# Reading a minibinder's interface with a DUF7716 domain

The starting design is a 79-residue helical minibinder that lays its third helix across strands, helices and loops of its target, a DUF7716 domain-containing protein from Streptomyces.

Target sequence: MTLESVLRSINEIDDELIIYVPQAGHLSLASNVELLSLASVENVDPNLRYLLEVQLAKDVIETWSEWRNGTVPTVEEMFAAISYYAEWDSYIPVES

Starting design: SSPFFKEFVREFLEAVKRVELPDLKAAYEEILERVLSKIEDEREREVVRLKSLYVYRLAKKKFPKYGREAAIEFVKRFL

Predicted starting complex, target first:
Amino acid sequence: MTLESVLRSINEIDDELIIYVPQAGHLSLASNVELLSLASVENVDPNLRYLLEVQLAKDVIETWSEWRNGTVPTVEEMFAAISYYAEWDSYIPVES
Amino acid sequence: SSPFFKEFVREFLEAVKRVELPDLKAAYEEILERVLSKIEDEREREVVRLKSLYVYRLAKKKFPKYGREAAIEFVKRFL
């Protein structure tokens, strides 16, 4: 499954899963991702890396919308928001 | 599961009981650094890091939304 398809269907995905992305290459909406439980962390394919928890990704997308008066984010805006949170441990700021 | 992860959980639980939300990240980082420094095996260290990150991120999320007690109860699940 692609990161794009995960983001578009994020509200249908089990809160307890974690988004894993390819270790190598530039992360994009076309990247093939895996959704794995915390219990799987000991056996995760070394070609994958832990990106963000599904539960937190839902919160990040919701917060993005709340800070922008309920604006529905595009999938590109969702991607930017979750990438920022995974890197900075904080919500992407509203642009000036 | 790793005794080092359990050590992280015990210490982080005490931090969640004690600190205000703005200080939670610094407490997490201090505890994690100390616990990880004890782990000789690189694979075990990475597993403990990732499990601890999961616990921290979700506790941090619960704290402002559902309050300190909800974050405490969540962290306790990993003892």

Along that helix, the binder's Leu50, Tyr54 and Leu58 rest against the target, while its Lys51, Arg57 and Lys60 pair with acidic side chains. Each candidate is compared with the parent sequence, the best design so far. All structures and binding changes here come from a computational model's assessment of predicted interfaces, not from measurement.

## Arg57Lys

Problem: Can lysine stand in for the binder's Arg57?

Solution: Predicted affinity is far lower. Arg57 forms a salt bridge with target Glu53, hydrogen-bonds to the target's Leu51 backbone and packs against its Leu52, Glu53 and Leu56. Lysine keeps the charge but yields no reliable pose, suggesting that arginine's broad, multi-donor tip matters.

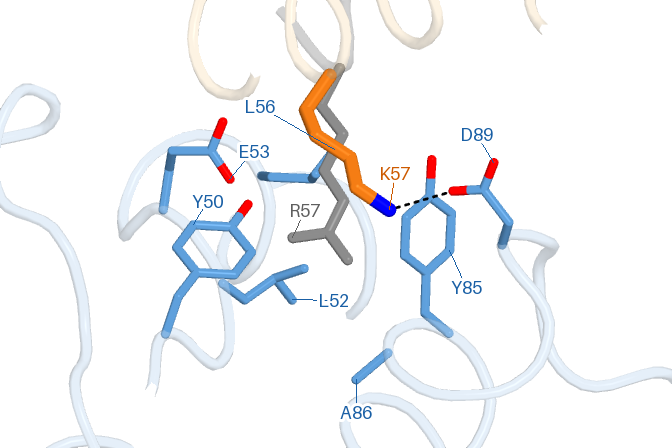
Arg57Lys near target Glu53 and Leu56, with the old side chain gray, the new one orange and target residues blue. Here and below, any dashes link polar atoms that lie close in one sampled model; some don't hold up in repeat predictions, and the text doesn't count them.

## Tyr54Gly and Arg57Leu

Problem: What does Tyr54Gly do together with Arg57Leu?

Solution: The pair is computed to be strongly unfavorable, and its placement is uncertain. It removes both arginine's polar tip and a ring that covers target Ile18, Leu38 and Glu53, so neither mutation can be blamed alone.

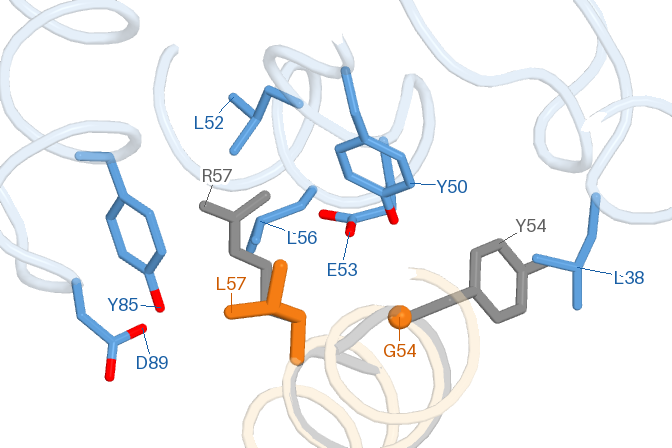
Tyr54Gly and Arg57Leu overlaid on the parent's pose, near target Leu38 and Glu53.

## Leu50Gln

Problem: How does the polar substitution Leu50Gln fare?

Solution: It is superior by the score and becomes the parent sequence. Glutamine keeps leucine's packing on target Val41 and Tyr50, and its amide adds a hydrogen bond to target Tyr20, the likely source of the gain. Nearby, binder Val47 replaces Lys51 in touching target Val41.

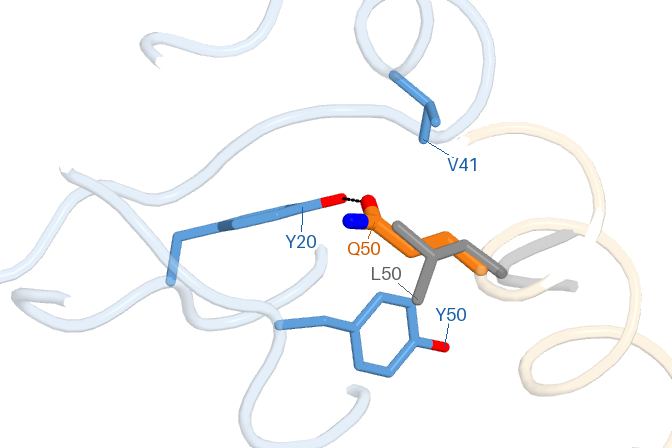
Leu50Gln beside target Tyr20, Val41 and Tyr50.

## Lys17Glu

Problem: Does the charge reversal Lys17Glu matter?

Solution: Predicted affinity is essentially unchanged, and the parent stays. Neither side chain at this first-helix position makes lasting contact with the target.

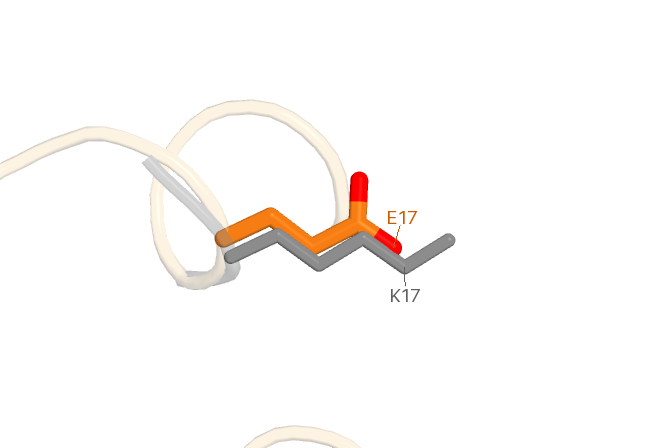
Lys17Glu, with no target residue close enough to draw.

## Lys51Val

Problem: What follows from Lys51Val?

Solution: The candidate is far inferior by the score. Valine still touches target Leu38 but cannot reproduce lysine's salt bridge to target Glu42. Binder Val47 and Leu58 also lose some packing.

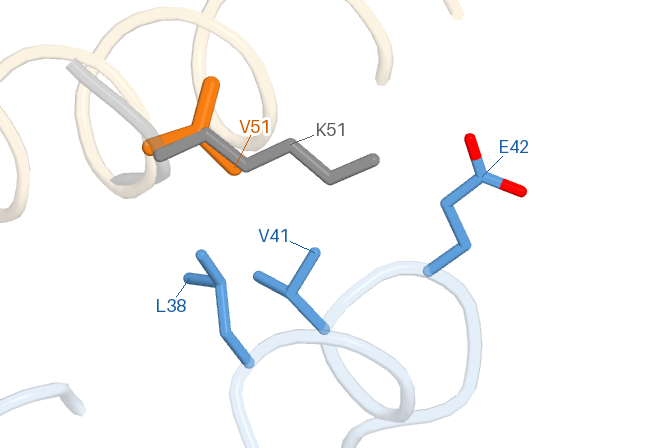
Lys51Val near target Leu38, Val41 and Glu42.

## Lys60Pro

Problem: How does the third helix take Lys60Pro?

Solution: Predicted affinity is lower. Lys60 holds target Asp89 through a salt bridge and a hydrogen bond to its backbone; proline makes neither and may strain the helix. Binder Arg57 picks up a bridge to that aspartate, apparently without making up the loss.

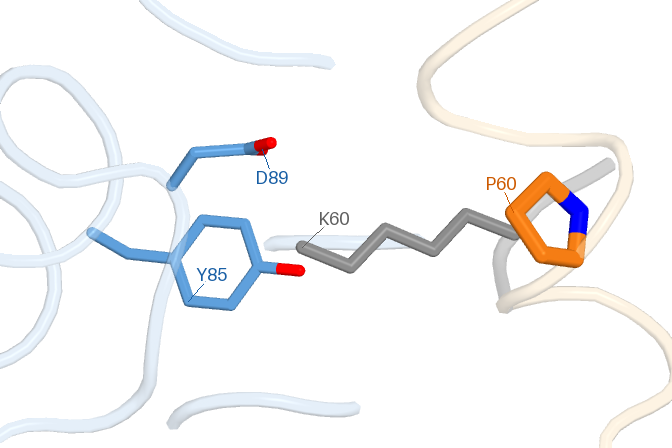
Lys60Pro near target Tyr85 and Asp89.

## Leu58Ser

Problem: What happens with the smaller side chain of Leu58Ser?

Solution: The mutation is computed to be very unfavorable. Leucine lies against target Glu53 and Gln55, whereas serine only grazes Glu53. Binder Tyr56, Arg57 and Lys61 lose packing too, so leucine may help seat this whole stretch.

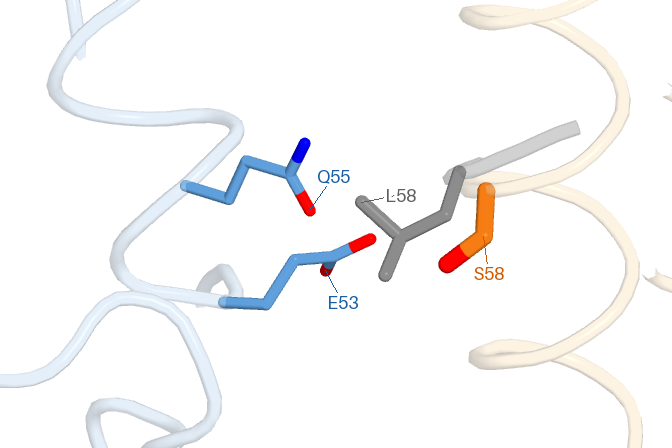
Leu58Ser beside target Glu53 and Gln55.

## Arg57Leu and Lys60Leu

Problem: How do Arg57Leu and Lys60Leu perform together?

Solution: Predicted affinity is much lower, with no dependable binding arrangement. Leucines cannot form the salt bridges to target Glu53 and Asp89, or the hydrogen bonds to the target backbone, which for this parent's Arg57 include one to Ala86.

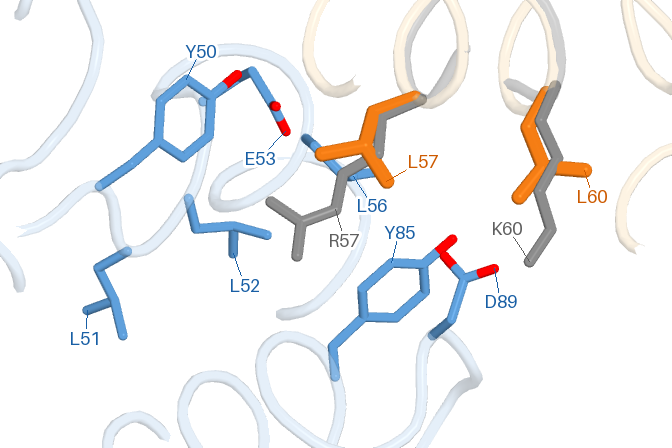
Arg57Leu and Lys60Leu overlaid on the parent's pose, near target Glu53 and Asp89.

## Tyr54Gln

Problem: What is the effect of Tyr54Gln alone?

Solution: By the score it is greatly inferior, and the model cannot place it confidently. Glutamine probably lacks the broad, flat surface with which tyrosine covers target Ile18, Leu38 and Glu53.

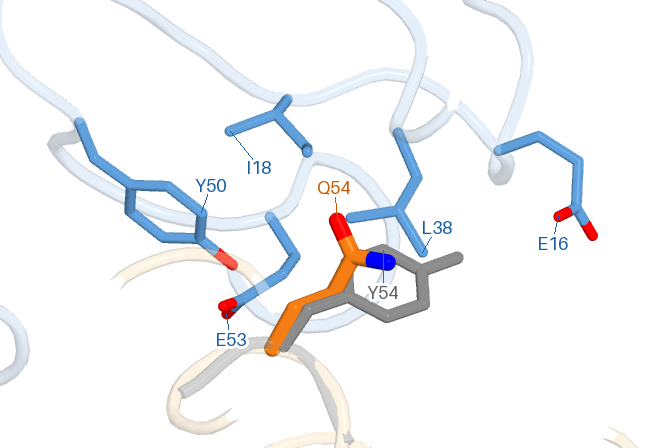
Tyr54Gln overlaid on the parent's pose, near target Ile18, Leu38 and Glu53.

## Gln50Val

Problem: How does Gln50Val compare with the parent?

Solution: Its predicted affinity is far lower. Valine retains packing on target Val41 and Tyr50 but loses the hydrogen bond to target Tyr20. Both nonpolar residues tried here trail glutamine, which supports a role for that bond.

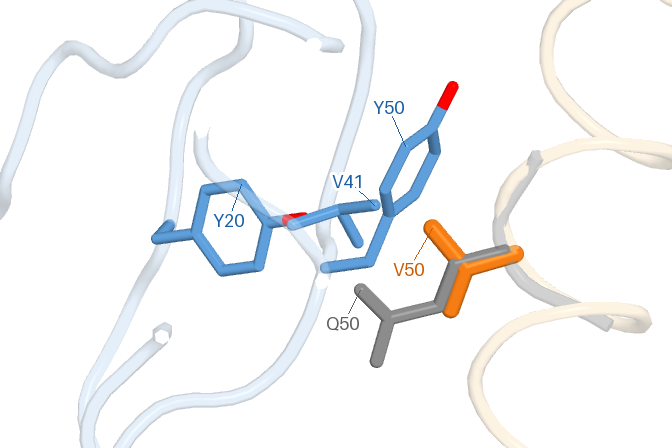
Gln50Val beside target Tyr20, Val41 and Tyr50.

## Leu53Arg and Lys65Glu

Problem: What comes of combining Leu53Arg with Lys65Glu?

Solution: The combination is computed to be unfavorable. Arginine packs on target Tyr50 as leucine does, and binder Tyr54 gains a backbone hydrogen bond to it. However, the parent's Lys65 bridges to target Asp59, and glutamate puts a like charge there. Repulsion is a plausible cause, though the mutations are not separated.

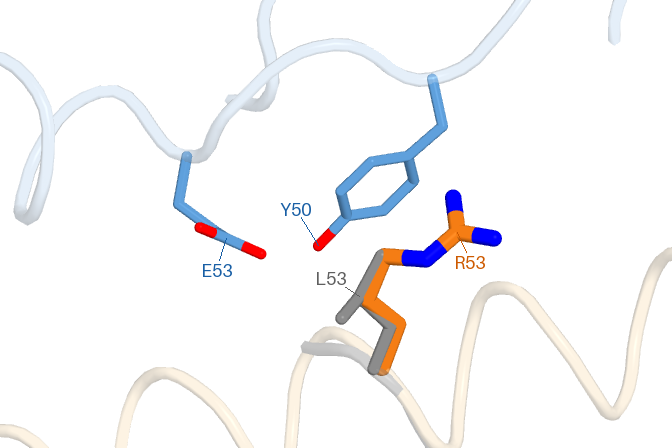
Leu53Arg near target Tyr50 and Glu53.

## Lys51Met

Problem: Can methionine, similar in length, replace binder Lys51?

Solution: Lys51Met is far inferior by the score. Its packing shifts from target Leu38 to Val41, and the bridge to target Glu42 disappears. Valine loses that bridge too, pointing to charge as the missing feature.

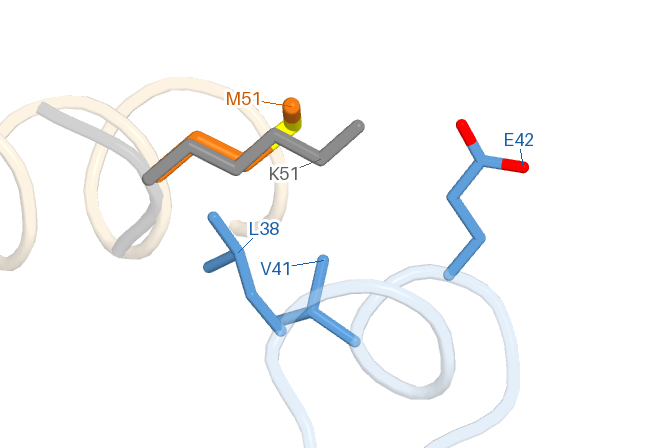
Lys51Met near target Leu38, Val41 and Glu42.

## Leu58Tyr

Problem: What does the larger side chain of Leu58Tyr do?

Solution: Predicted affinity is sharply lower, and no trustworthy pose emerges. The ring may not fit where leucine meets target Glu53 and Gln55. With serine also trailing, a medium-sized nonpolar residue seems to suit this spot.

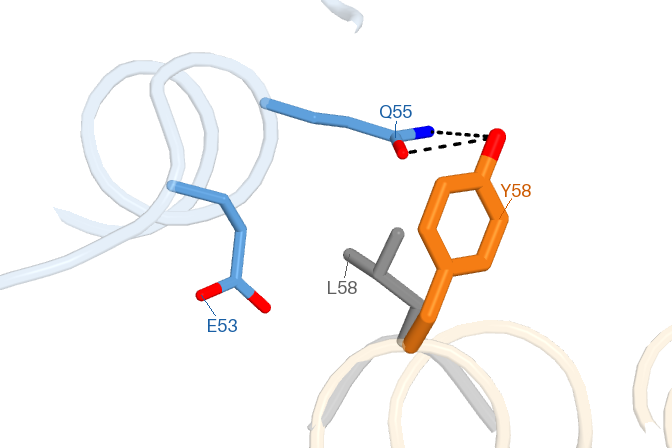
Leu58Tyr beside target Glu53 and Gln55.

## Leu53Phe and Arg57Phe

Problem: How do two aromatic mutations, Leu53Phe and Arg57Phe, fare?

Solution: Together they are computed to be highly unfavorable, leaving the pose unresolved. Phenylalanine cannot supply Arg57's salt bridge or hydrogen bonds. That loss could suffice, so little is learned about replacing the leucine against target Tyr50.

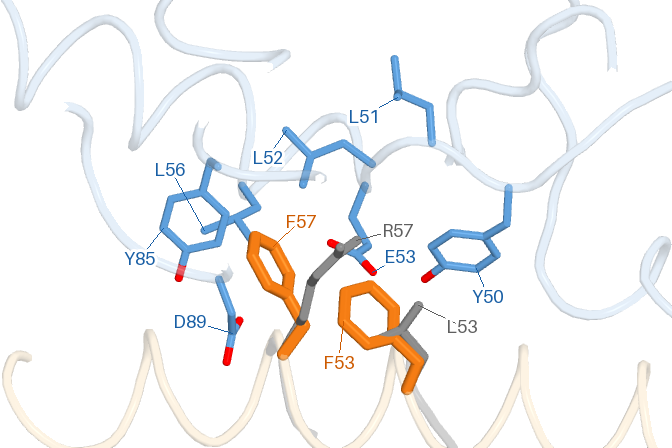
Leu53Phe and Arg57Phe overlaid on the parent's pose, near target Tyr50 and Glu53.

## Lys51Tyr and Arg57Phe

Problem: What if Arg57Phe is paired with Lys51Tyr?

Solution: The score ranks this candidate far inferior, again without a credible pose. Neutral rings replace the positive partners of target Glu42 and Glu53, and either loss could contribute.

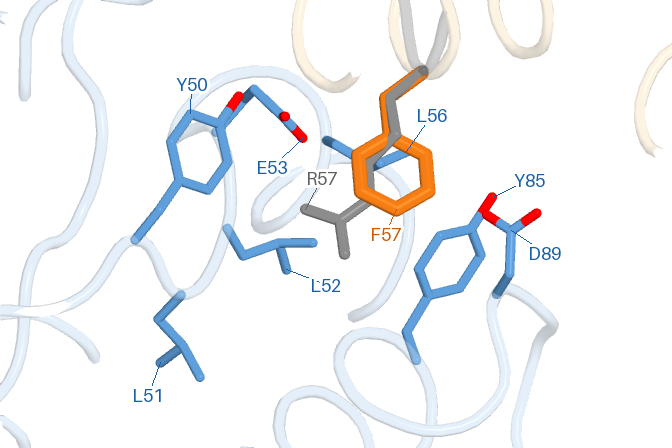
Arg57Phe overlaid on the parent's pose, near target Glu53 and Leu56.

## Arg57Leu and Lys65Asn

Problem: What results from Arg57Leu with Lys65Asn?

Solution: Predicted affinity is much lower, and the model settles on no convincing placement. The binder gives up the charges that pair with target Glu53 and Asp59. Every candidate lacking Arg57 behaves this way, so asparagine's share is unclear.

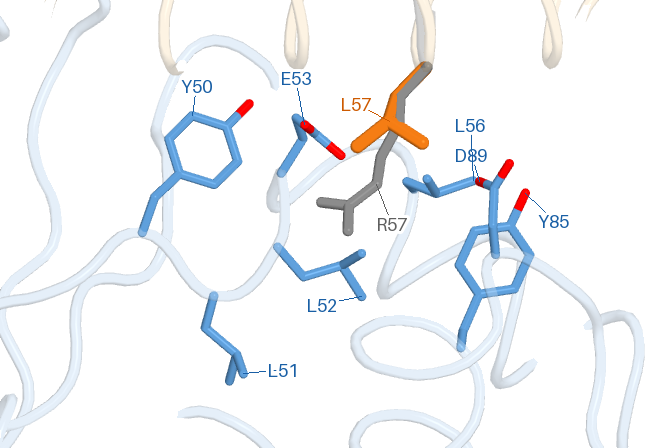
Arg57Leu overlaid on the parent's pose, near target Leu51 and Glu53.

## Pro64Met

Problem: What does Pro64Met change?

Solution: It is computed to be favorable and is carried forward. Proline has no stable target contact, while methionine's long, flexible side chain reaches target Tyr91. Binder Tyr54 also gains a backbone hydrogen bond to target Tyr50. The added packing probably helps, and removing proline may ease the helix.

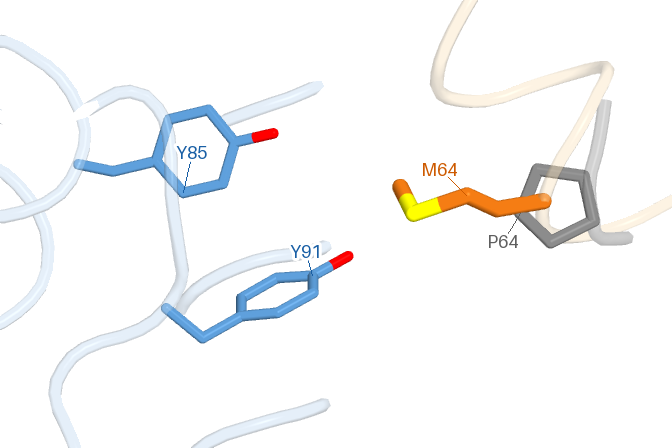
Pro64Met near target Tyr85 and Tyr91.

## Lys61Leu and Lys62Tyr

Problem: How do the neighboring mutations Lys61Leu and Lys62Tyr fare?

Solution: Predicted affinity is higher, and both enter the parent sequence. Leucine gives up Lys61's hydrogen bond to target Gln55 but packs on that residue as well as target Leu56 and Asp59. Tyrosine supplies a hydrogen bond to target Gln55 from a previously unengaged position, while binder Leu58 stops touching it. The two may divide the work of packing and bonding, but neither is tested alone.

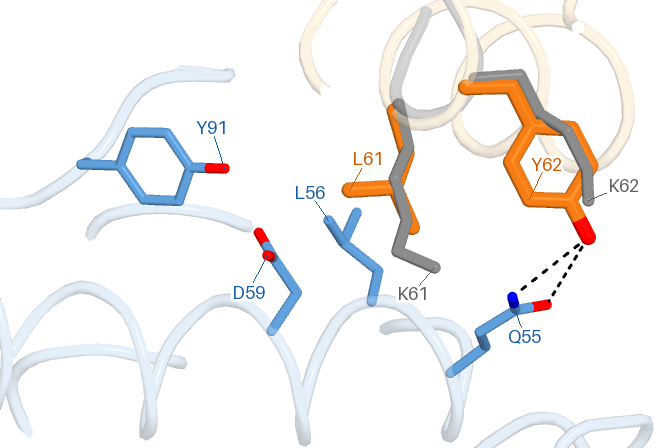
Lys61Leu and Lys62Tyr near target Gln55, Leu56 and Asp59.

## Lys65Tyr

Problem: What is the effect of Lys65Tyr?

Solution: It is far inferior by the score, with no reliable pose. Tyrosine cannot make lysine's salt bridge to target Asp59, and its bulk may also be awkward here.

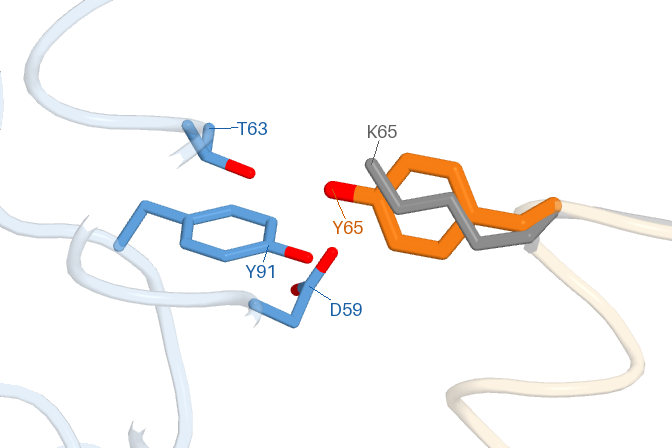
Lys65Tyr overlaid on the parent's pose, near target Asp59, Thr63 and Tyr91.

## The resulting design

The best design carries Leu50Gln, Lys61Leu, Lys62Tyr and Pro64Met. Its predicted affinity is far higher than the starting design's, and its interface is modelled with confidence.

Final sequence: SSPFFKEFVREFLEAVKRVELPDLKAAYEEILERVLSKIEDEREREVVRQKSLYVYRLAKLYFMKYGREAAIEFVKRFL

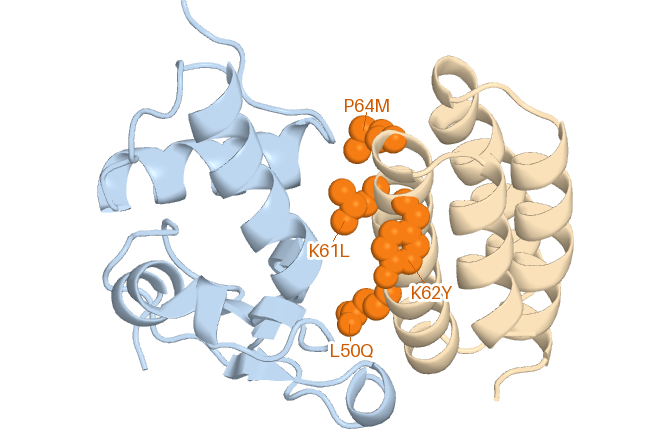
The final complex, with the target pale blue, the binder pale orange and side chains that differ from the start as orange spheres.

## What this target wants

The predictions favor a helix that presents positive charges to the target's acidic residues: binder Lys51 to Glu42, Arg57 to Glu53, Lys60 to Asp89 and Lys65 to Asp59. Position 57 appears to need arginine specifically, which also bonds to the target backbone.

Between those charges, they favor an aromatic ring at binder position 54 and a medium-sized nonpolar residue at 58. Binder Gln50 combines packing with a hydrogen bond to target Tyr20, Met64 reaches target Tyr91, and Leu61 and Tyr62 are favored as a pair around target Gln55.

The predictions argue against neutralizing or reversing the four charges, putting proline at binder position 60, shrinking Tyr54, or making Leu58 much smaller or larger.